# Fitting a nanobody to an Elizabethkingia ADP ribosyltransferase domain

A phenylalanine on a helix, with a leucine beside it, marks the binding site on this target, an ADP ribosyltransferase domain-containing protein from Elizabethkingia. All structures and binding outcomes described here are computer predictions, not measurements.

Target sequence: MTGFYSTQEKLMNEALEKLPVYESESLLYRIENLTDVQINEYYKVGKEITNKHFTSSSYDLFSIGEAMRKRKFTVLIRIESKNGKLIEAISTLKDEAEVIFKSNTTFYVDKFTENINPLDPFGSKIKTIIIKEK

Starting nanobody: DVQLVESGGGLVQAGGSLRLSCAASGFTFSRFAMYWGRQAPGKGREWVSFINHDGSRTAYASSVKGRFTISRDNAKNTLYLQMNNLKPEDTALYYCAKDPGQRWLGVGSWGQGTQVTVSS

Predicted starting complex, target first:
Amino acid sequence: MTGFYSTQEKLMNEALEKLPVYESESLLYRIENLTDVQINEYYKVGKEITNKHFTSSSYDLFSIGEAMRKRKFTVLIRIESKNGKLIEAISTLKDEAEVIFKSNTTFYVDKFTENINPLDPFGSKIKTIIIKEK
Amino acid sequence: DVQLVESGGGLVQAGGSLRLSCAASGFTFSRFAMYWGRQAPGKGREWVSFINHDGSRTAYASSVKGRFTISRDNAKNTLYLQMNNLKPEDTALYYCAKDPGQRWLGVGSWGQGTQVTVSS
Repeated sequence: MTGFYSTQEKLMNEALEKLPVYESESLLYRIENLTDVQINEYYKVGKEITNKHFTSSSYDLFSIGEAMRKRKFTVLIRIESKNGKLIEAISTLKDEAEVIFKSNTTFYVDKFTENINPLDPFGSKIKTIIIKEK
Repeated sequence: DVQLVESGGGLVQAGGSLRLSCAASGFTFSRFAMYWGRQAPGKGREWVSFINHDGSRTAYASSVKGRFTISRDNAKNTLYLQMNNLKPEDTALYYCAKDPGQRWLGVGSWGQGTQVTVSS
């Protein structure tokens, strides 16, 4: 089991390594469907988290807006990228604006706030967590 | 201090064209994605268009695809919106926004905007 999953993970990380890095200073978007308890336990401000799985995100608001309409979510994650990879060259999803982080990427939890909804800046605020790739 | 100043709005007949400009200062313009948004009277604000930091990627709301073109001149710190084949439903206050990052704070982060009014 461990060897099999490690092989697939290694191959994907090797493929990602060949892709261009997301170089903009604009924060990436990601949504998650977490309870308040889960948020408080996993996204502790001032602590580091390591995602064992590949982390997906988007660099434009229109792409995340489609996800918000189609999926349940409770929190918006904003990600300061260092080594996130633009996957457009190998993606079949043309307008996803997707950036993927390798498995086992560590993030620093910088801020938890209720902030402006990027899709409705004069409407209700949403839970927002800012994380920074280490 | 981030400053965004929109200009180029006005009154235009349906089918006409306008070019909006957004002068940016107080940040390294070429490192950030930019957006155009609009707000019609009595309606919520909607995003209209997106352009990434170097101009190589753009996106549009379905209501304006094929009619509007976003562009930027990083040497002049200026964002543009070319609006063609204007319709009365395009009547709105148009505003530009620096990438809505962690400093995405209310009305203060959006300039006063520039009014576009399309008559039938």

Numbering runs sequentially along each chain, without an antibody scheme. At the start, the binder's Tyr35, Trp47 and Phe50 gathered around that helical pair, the target's Phe62 and Leu61. The binder's first variable loop, CDR1, followed the target's polar Ser24–Ser26 loop.

## CDR3 and the polar loop

The first step, Asp99→Glu with Gln102→Arg in CDR3, reduced predicted binding. Asp99 had hydrogen-bonded to the target's Ser26, and Gln102 had rested against its Ile130. The variant could not be placed reliably, so the starting design stayed.

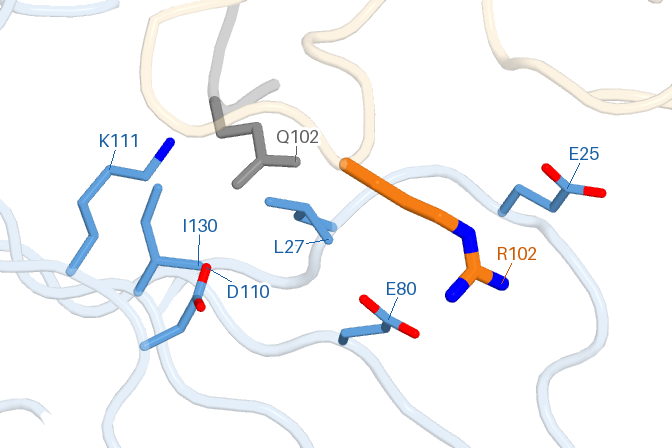
Gln102→Arg overlaid on the earlier pose near Glu80 and Ile130, with the old side chain gray, the new one orange and target residues blue. The close-ups each come from a single predicted structure, whose polar contacts are dashed; a bond that most other predictions lack is treated as absent in the text.

Next came Phe32→Tyr and Ala33→His in CDR1 with Leu105→Trp in CDR3, and the nanobody was predicted to bind far more tightly. His33 kept alanine's backbone hydrogen bond to the target's Ser26, added one to Tyr22, and nestled against Tyr22, Ser26 and Tyr59. Tyr32 touched the target's Ser26 as well as Glu25, while Trp105 made no lasting contact. A polar ring plausibly suits this hydroxyl-rich patch, although no mutation was tested alone. All three were carried forward.

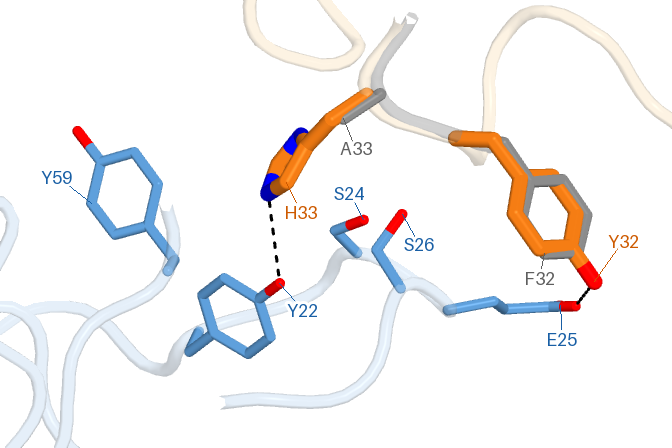
Ala33→His and Phe32→Tyr beside the target's Tyr22, Glu25, Ser26 and Tyr59.

On this new background, His33→Gln with Phe50→Leu in CDR2 brought a large predicted loss. The new contacts were uncertain, but both mutations removed rings, including the one that had covered the target's Tyr59, Asp60 and Phe62.

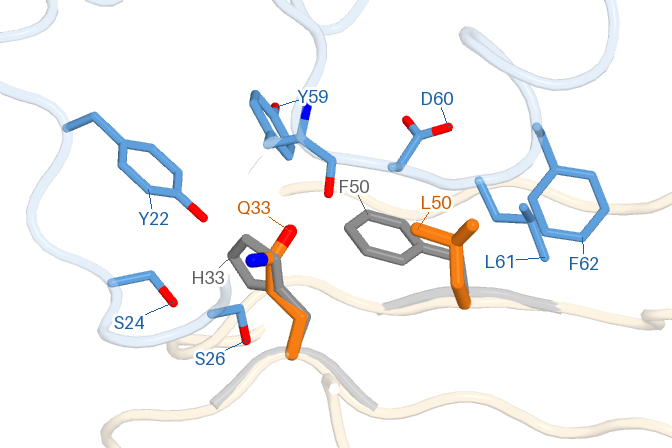
His33→Gln and Phe50→Leu overlaid on the earlier pose, near the target's Tyr22, Tyr59 and Phe62.

With Asp99→Glu and Pro100→Glu, the modelled interaction got much weaker. Glu99 preserved the salt bridge that Asp99 now made to the target's Arg78 and added a hydrogen bond to Tyr29. Glu100 gave up proline's contact with the target's Leu61 and Pro118, and the binder's Arg57 lost a salt bridge to Asp60. These mixed changes do not clearly explain so large a loss.

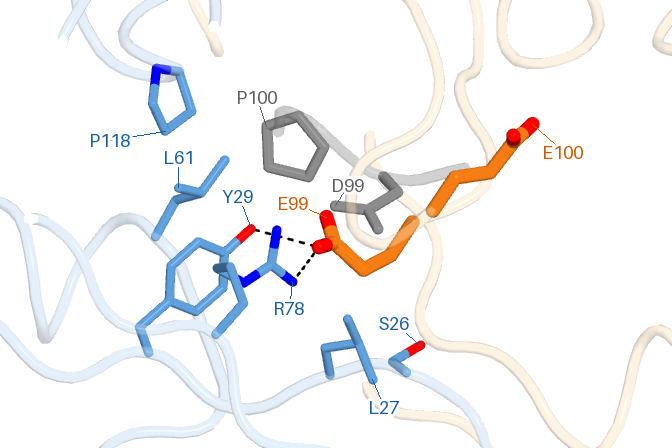
Asp99→Glu and Pro100→Glu among the target's Tyr29, Leu61, Arg78 and Pro118.

## CDR1 along the target's Glu25

Arg31→Lys, His53→Tyr and Gln102→Arg together were predicted to weaken binding. Arg31 had made a salt bridge to the target's Glu25 and backbone hydrogen bonds to Ser24 and Glu25, whereas lysine only grazed Glu25. Tyr53 still met the target's Ser24, and Arg102 paired with Glu80 but approached the like-charged Lys132. Positive charge alone may not be enough at binder position 31.

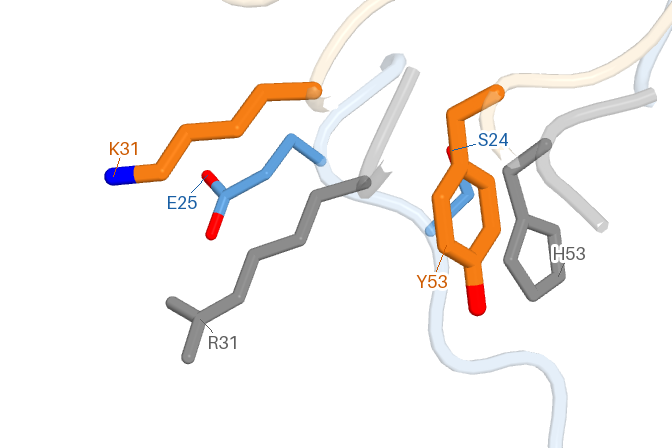
Arg31→Lys and His53→Tyr next to the target's Ser24 and Glu25.

The step combining Arg31→Asp, Tyr32→Arg and His53→Asn sharply reduced predicted binding. The old residues had lined the target's Ser24–Ser26 stretch. No dependable arrangement emerged, though an aspartate facing Glu25 would be expected to turn attraction into repulsion.

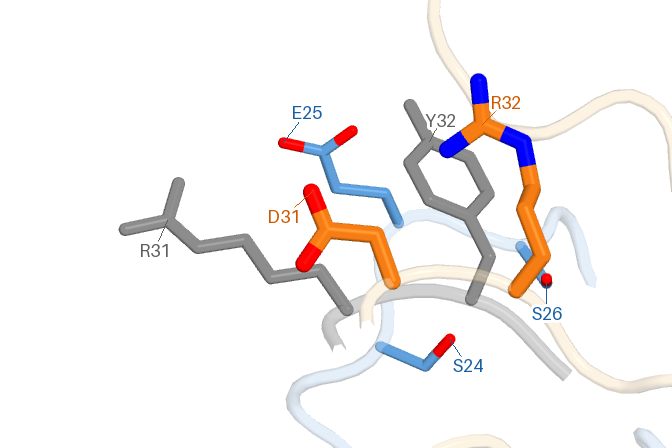
Arg31→Asp and Tyr32→Arg by the target's Ser24, Glu25 and Ser26.

Tyr32→Phe and His33→Ala, both reversions, joined Asn52→Ser and were predicted to be very damaging. The variant's placement was unresolved. Since Asn52 had only brushed the target's Tyr59, undoing the CDR1 changes, including the hydrogen bond to Tyr22, seems the likelier cause.

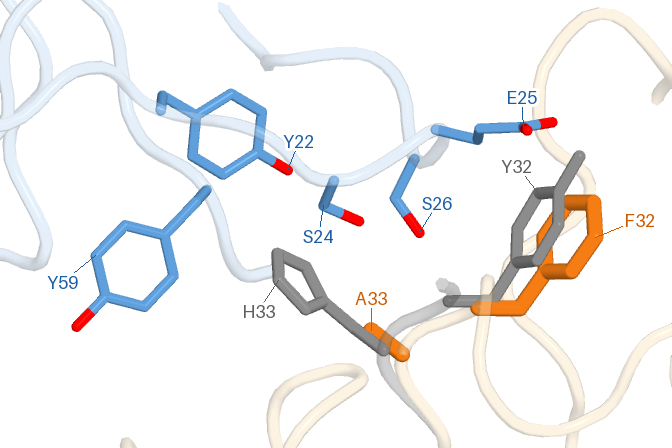
His33→Ala and Tyr32→Phe near the target's Tyr22, Ser26 and Tyr59.

A variant carrying Tyr32→Ala, His33→Gly and Pro100→Leu was predicted to bind far more weakly. Its contacts could not be trusted, but it lacked the rings that had lain along the target's polar loop and the proline that had met Leu61 and Pro118.

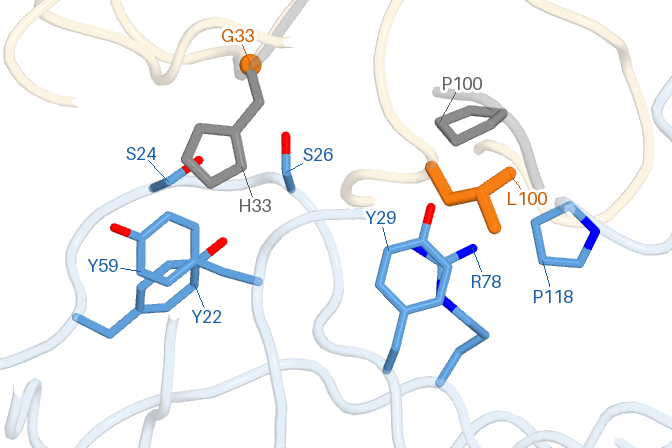
Pro100→Leu and His33→Gly overlaid on the earlier pose, with the target's Tyr22, Ser26, Arg78 and Pro118.

## Around the target's Tyr59 and Phe62

Introducing aromatics through Arg31→Tyr, Arg57→Trp and Ala59→Phe gave a large predicted loss. The arginines had formed salt bridges with the target's Glu25 and Asp60, and the binder's small Ala59 had sat against Phe62. Lost charge or crowding could be responsible, but there was no reliable structure to tell.

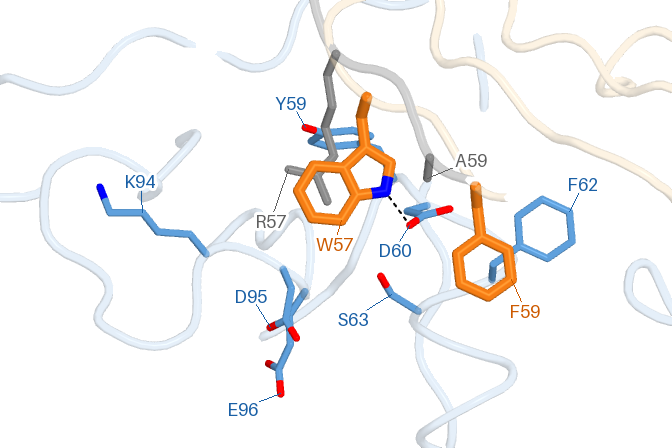
Arg57→Trp and Ala59→Phe around the target's Tyr59, Asp60, Phe62 and Asp95.

Predicted binding fell steeply with Tyr35→Asn, Phe50→Ile and Arg103→Ser. Tyr35 had hydrogen-bonded to the backbone of the target's Leu61 and Phe50 had leaned on Phe62, while Arg103 was peripheral. The model settled on no clear complex, perhaps because smaller side chains covered the helix poorly.

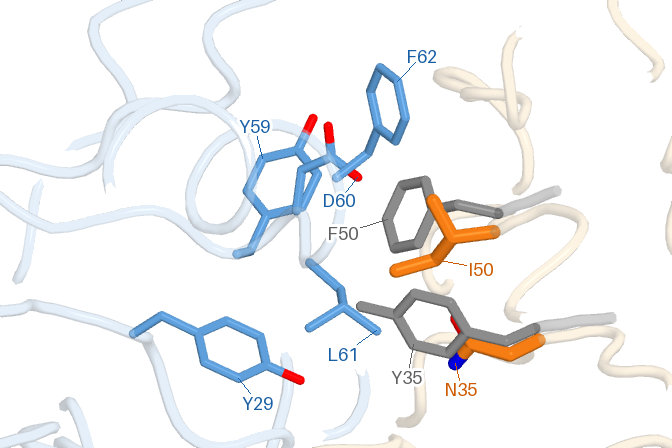
Phe50→Ile and Tyr35→Asn facing the target's Tyr59, Leu61 and Phe62.

His33→Tyr, Asn52→Tyr and Arg57→Ser made the modelled interaction much weaker. New contacts remained unclear. Tyrosine may be too large for histidine's place by the target's Tyr22, and serine cannot reproduce arginine's salt bridge to Asp60.

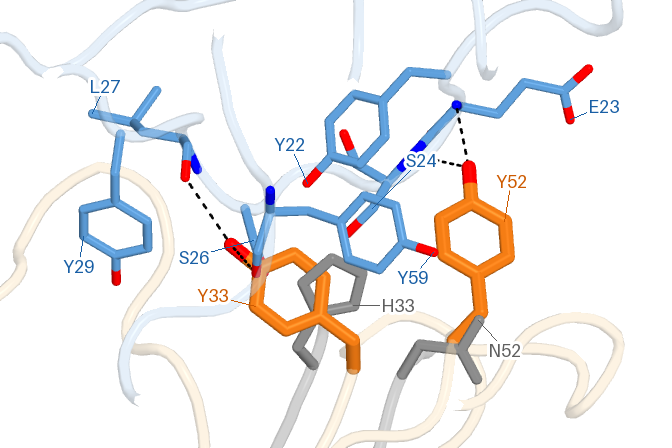
His33→Tyr and Asn52→Tyr close to the target's Tyr22, Ser26 and Tyr59.

Pairing His33→Asp with Pro100→Glu was predicted to be highly damaging. No convincing binding mode was found. The pair removed histidine's ring from the target's Tyr22 and Tyr59, and the added negative charge may have suited the nearby acidic loop poorly.

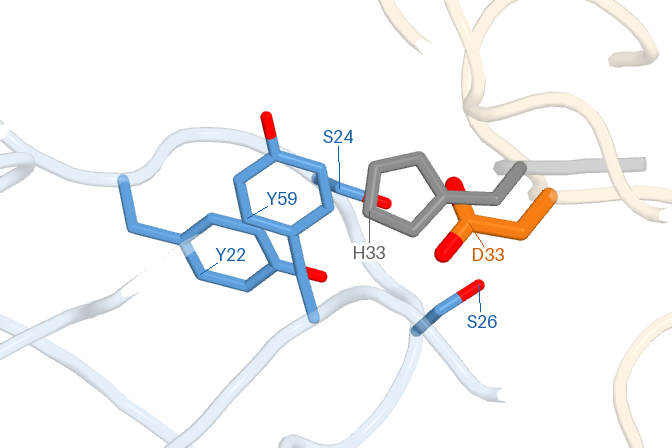
His33→Asp amid the target's Tyr22, Ser24, Ser26 and Tyr59.

After Phe50→Ile, Asp99→Tyr and Gly101→Asp, predicted binding was greatly reduced. The resulting geometry was uncertain, but both the ring against the target's Phe62 and the carboxylate that had paired with Arg78 were gone.

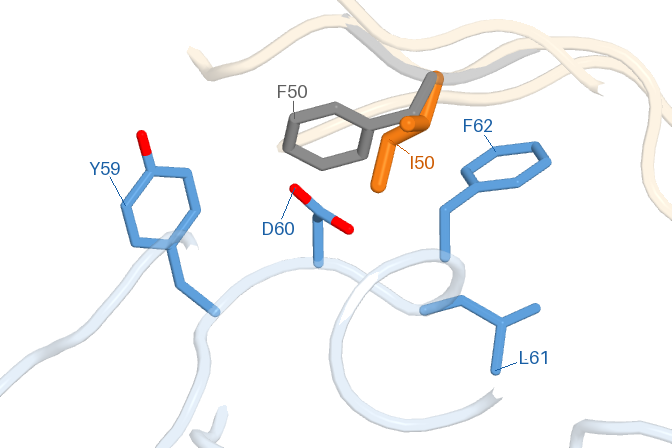
Phe50→Ile overlaid on the earlier pose, beside the target's Tyr59, Asp60, Leu61 and Phe62.

Ala59→Asn in CDR2, together with Pro100→Glu, improved predicted binding. Asn59 stayed against the target's Phe62 and added a hydrogen bond to Asp60, as a small amide can. Glu100 left the target's Leu61 and Pro118 and merely skimmed Leu27. The new bond is a plausible contributor, though it was not isolated, and Glu100 was evidently acceptable in this combination. This became the best design so far.

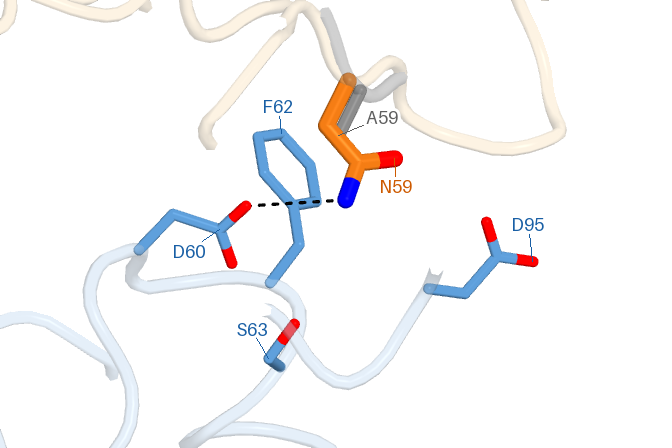
Ala59→Asn alongside the target's Asp60, Phe62 and Ser63.

## The charged contacts at Arg78 and Glu25

Made on that design, Tyr32→Asn and Asp99→Leu produced a large predicted loss. Asp99 had hydrogen-bonded to the target's Ser26 and Tyr29 and paired with Arg78. Leucine, similar in size but nonpolar, kept none of these bonds. Asn32 also made only faint contact with the target's Glu25, so either mutation may have contributed.

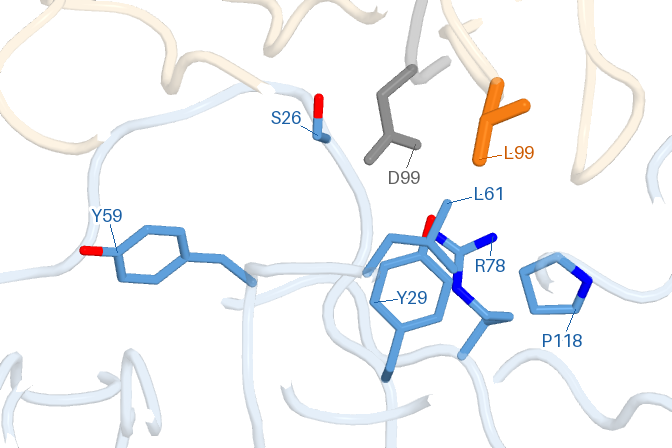
Asp99→Leu among the target's Ser26, Tyr29, Leu61 and Arg78.

With Arg31→Asn, Phe50→Tyr and Trp104→Met, the nanobody was predicted to bind much more weakly. The original residues had engaged the target's Glu25, Phe62, and Leu61 with Pro118, respectively. Without a trustworthy structure, the effects of the lost charge, added hydroxyl and missing indole could not be separated.

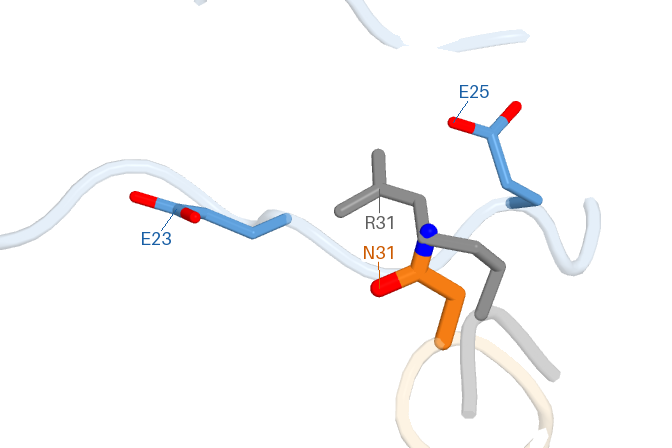
Arg31→Asn near the target's Glu23 and Glu25.

Arg31→Tyr, Gly101→Lys and Trp104→Tyr left the modelled interaction far weaker. Tyr31 kept its backbone bonds to the target's Ser24 and Glu25 but lost the salt bridge and a hydrogen bond to Glu23. Lys101 paired with Glu25 instead, giving up glycine's backbone bond to Arg78, and Tyr104 no longer reached the target's Leu61 and Pro118. The replacement salt bridge apparently did not cover these losses.

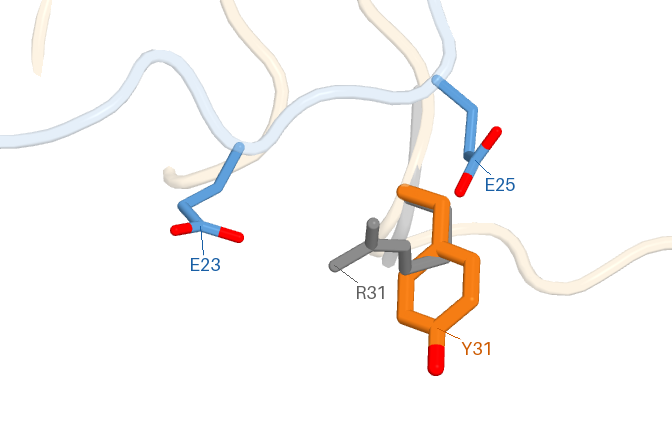
Arg31→Tyr beside the target's Glu23 and Glu25.

## The whole interface

The best design overall carried Phe32→Tyr, Ala33→His, Ala59→Asn, Pro100→Glu and Leu105→Trp. It was predicted to bind far more tightly than the start, with moderate confidence in the modelled interface.

Final nanobody: DVQLVESGGGLVQAGGSLRLSCAASGFTFSRYHMYWGRQAPGKGREWVSFINHDGSRTNYASSVKGRFTISRDNAKNTLYLQMNNLKPEDTALYYCAKDEGQRWWGVGSWGQGTQVTVSS

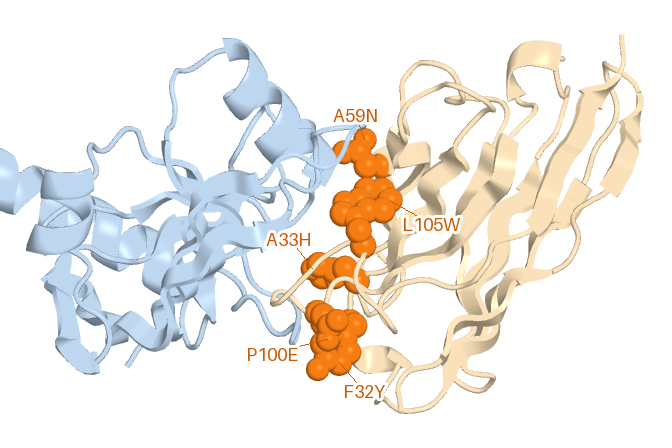
The final complex, with the target pale blue, the binder pale orange and side chains that differ from the start as orange spheres.

Because mutations always came in groups, the preferences at single positions are inferences. Along the target's polar loop, the predictions favor a binder with arginine at 31 to pair with Glu25, tyrosine at 32, and histidine at 33 to both touch and hydrogen-bond to Tyr22. Around the target's Leu61 and Phe62, they favor aromatic cover from Tyr35, Trp47, Phe50 and Trp104, although Trp47 was never varied. Nearby, they favor the binder's Arg57 against the target's Tyr59, and a small amide at binder position 59 to reach Asp60. In CDR3, they favor a short acid at 99, facing the target's Arg78.

The changes to avoid are those that accompanied predicted losses: replacing the binder's Arg31 or His33, shrinking the aromatics around the helix, and lengthening or neutralizing Asp99. Adding a salt bridge elsewhere did not rescue predicted binding when those established contacts were disturbed.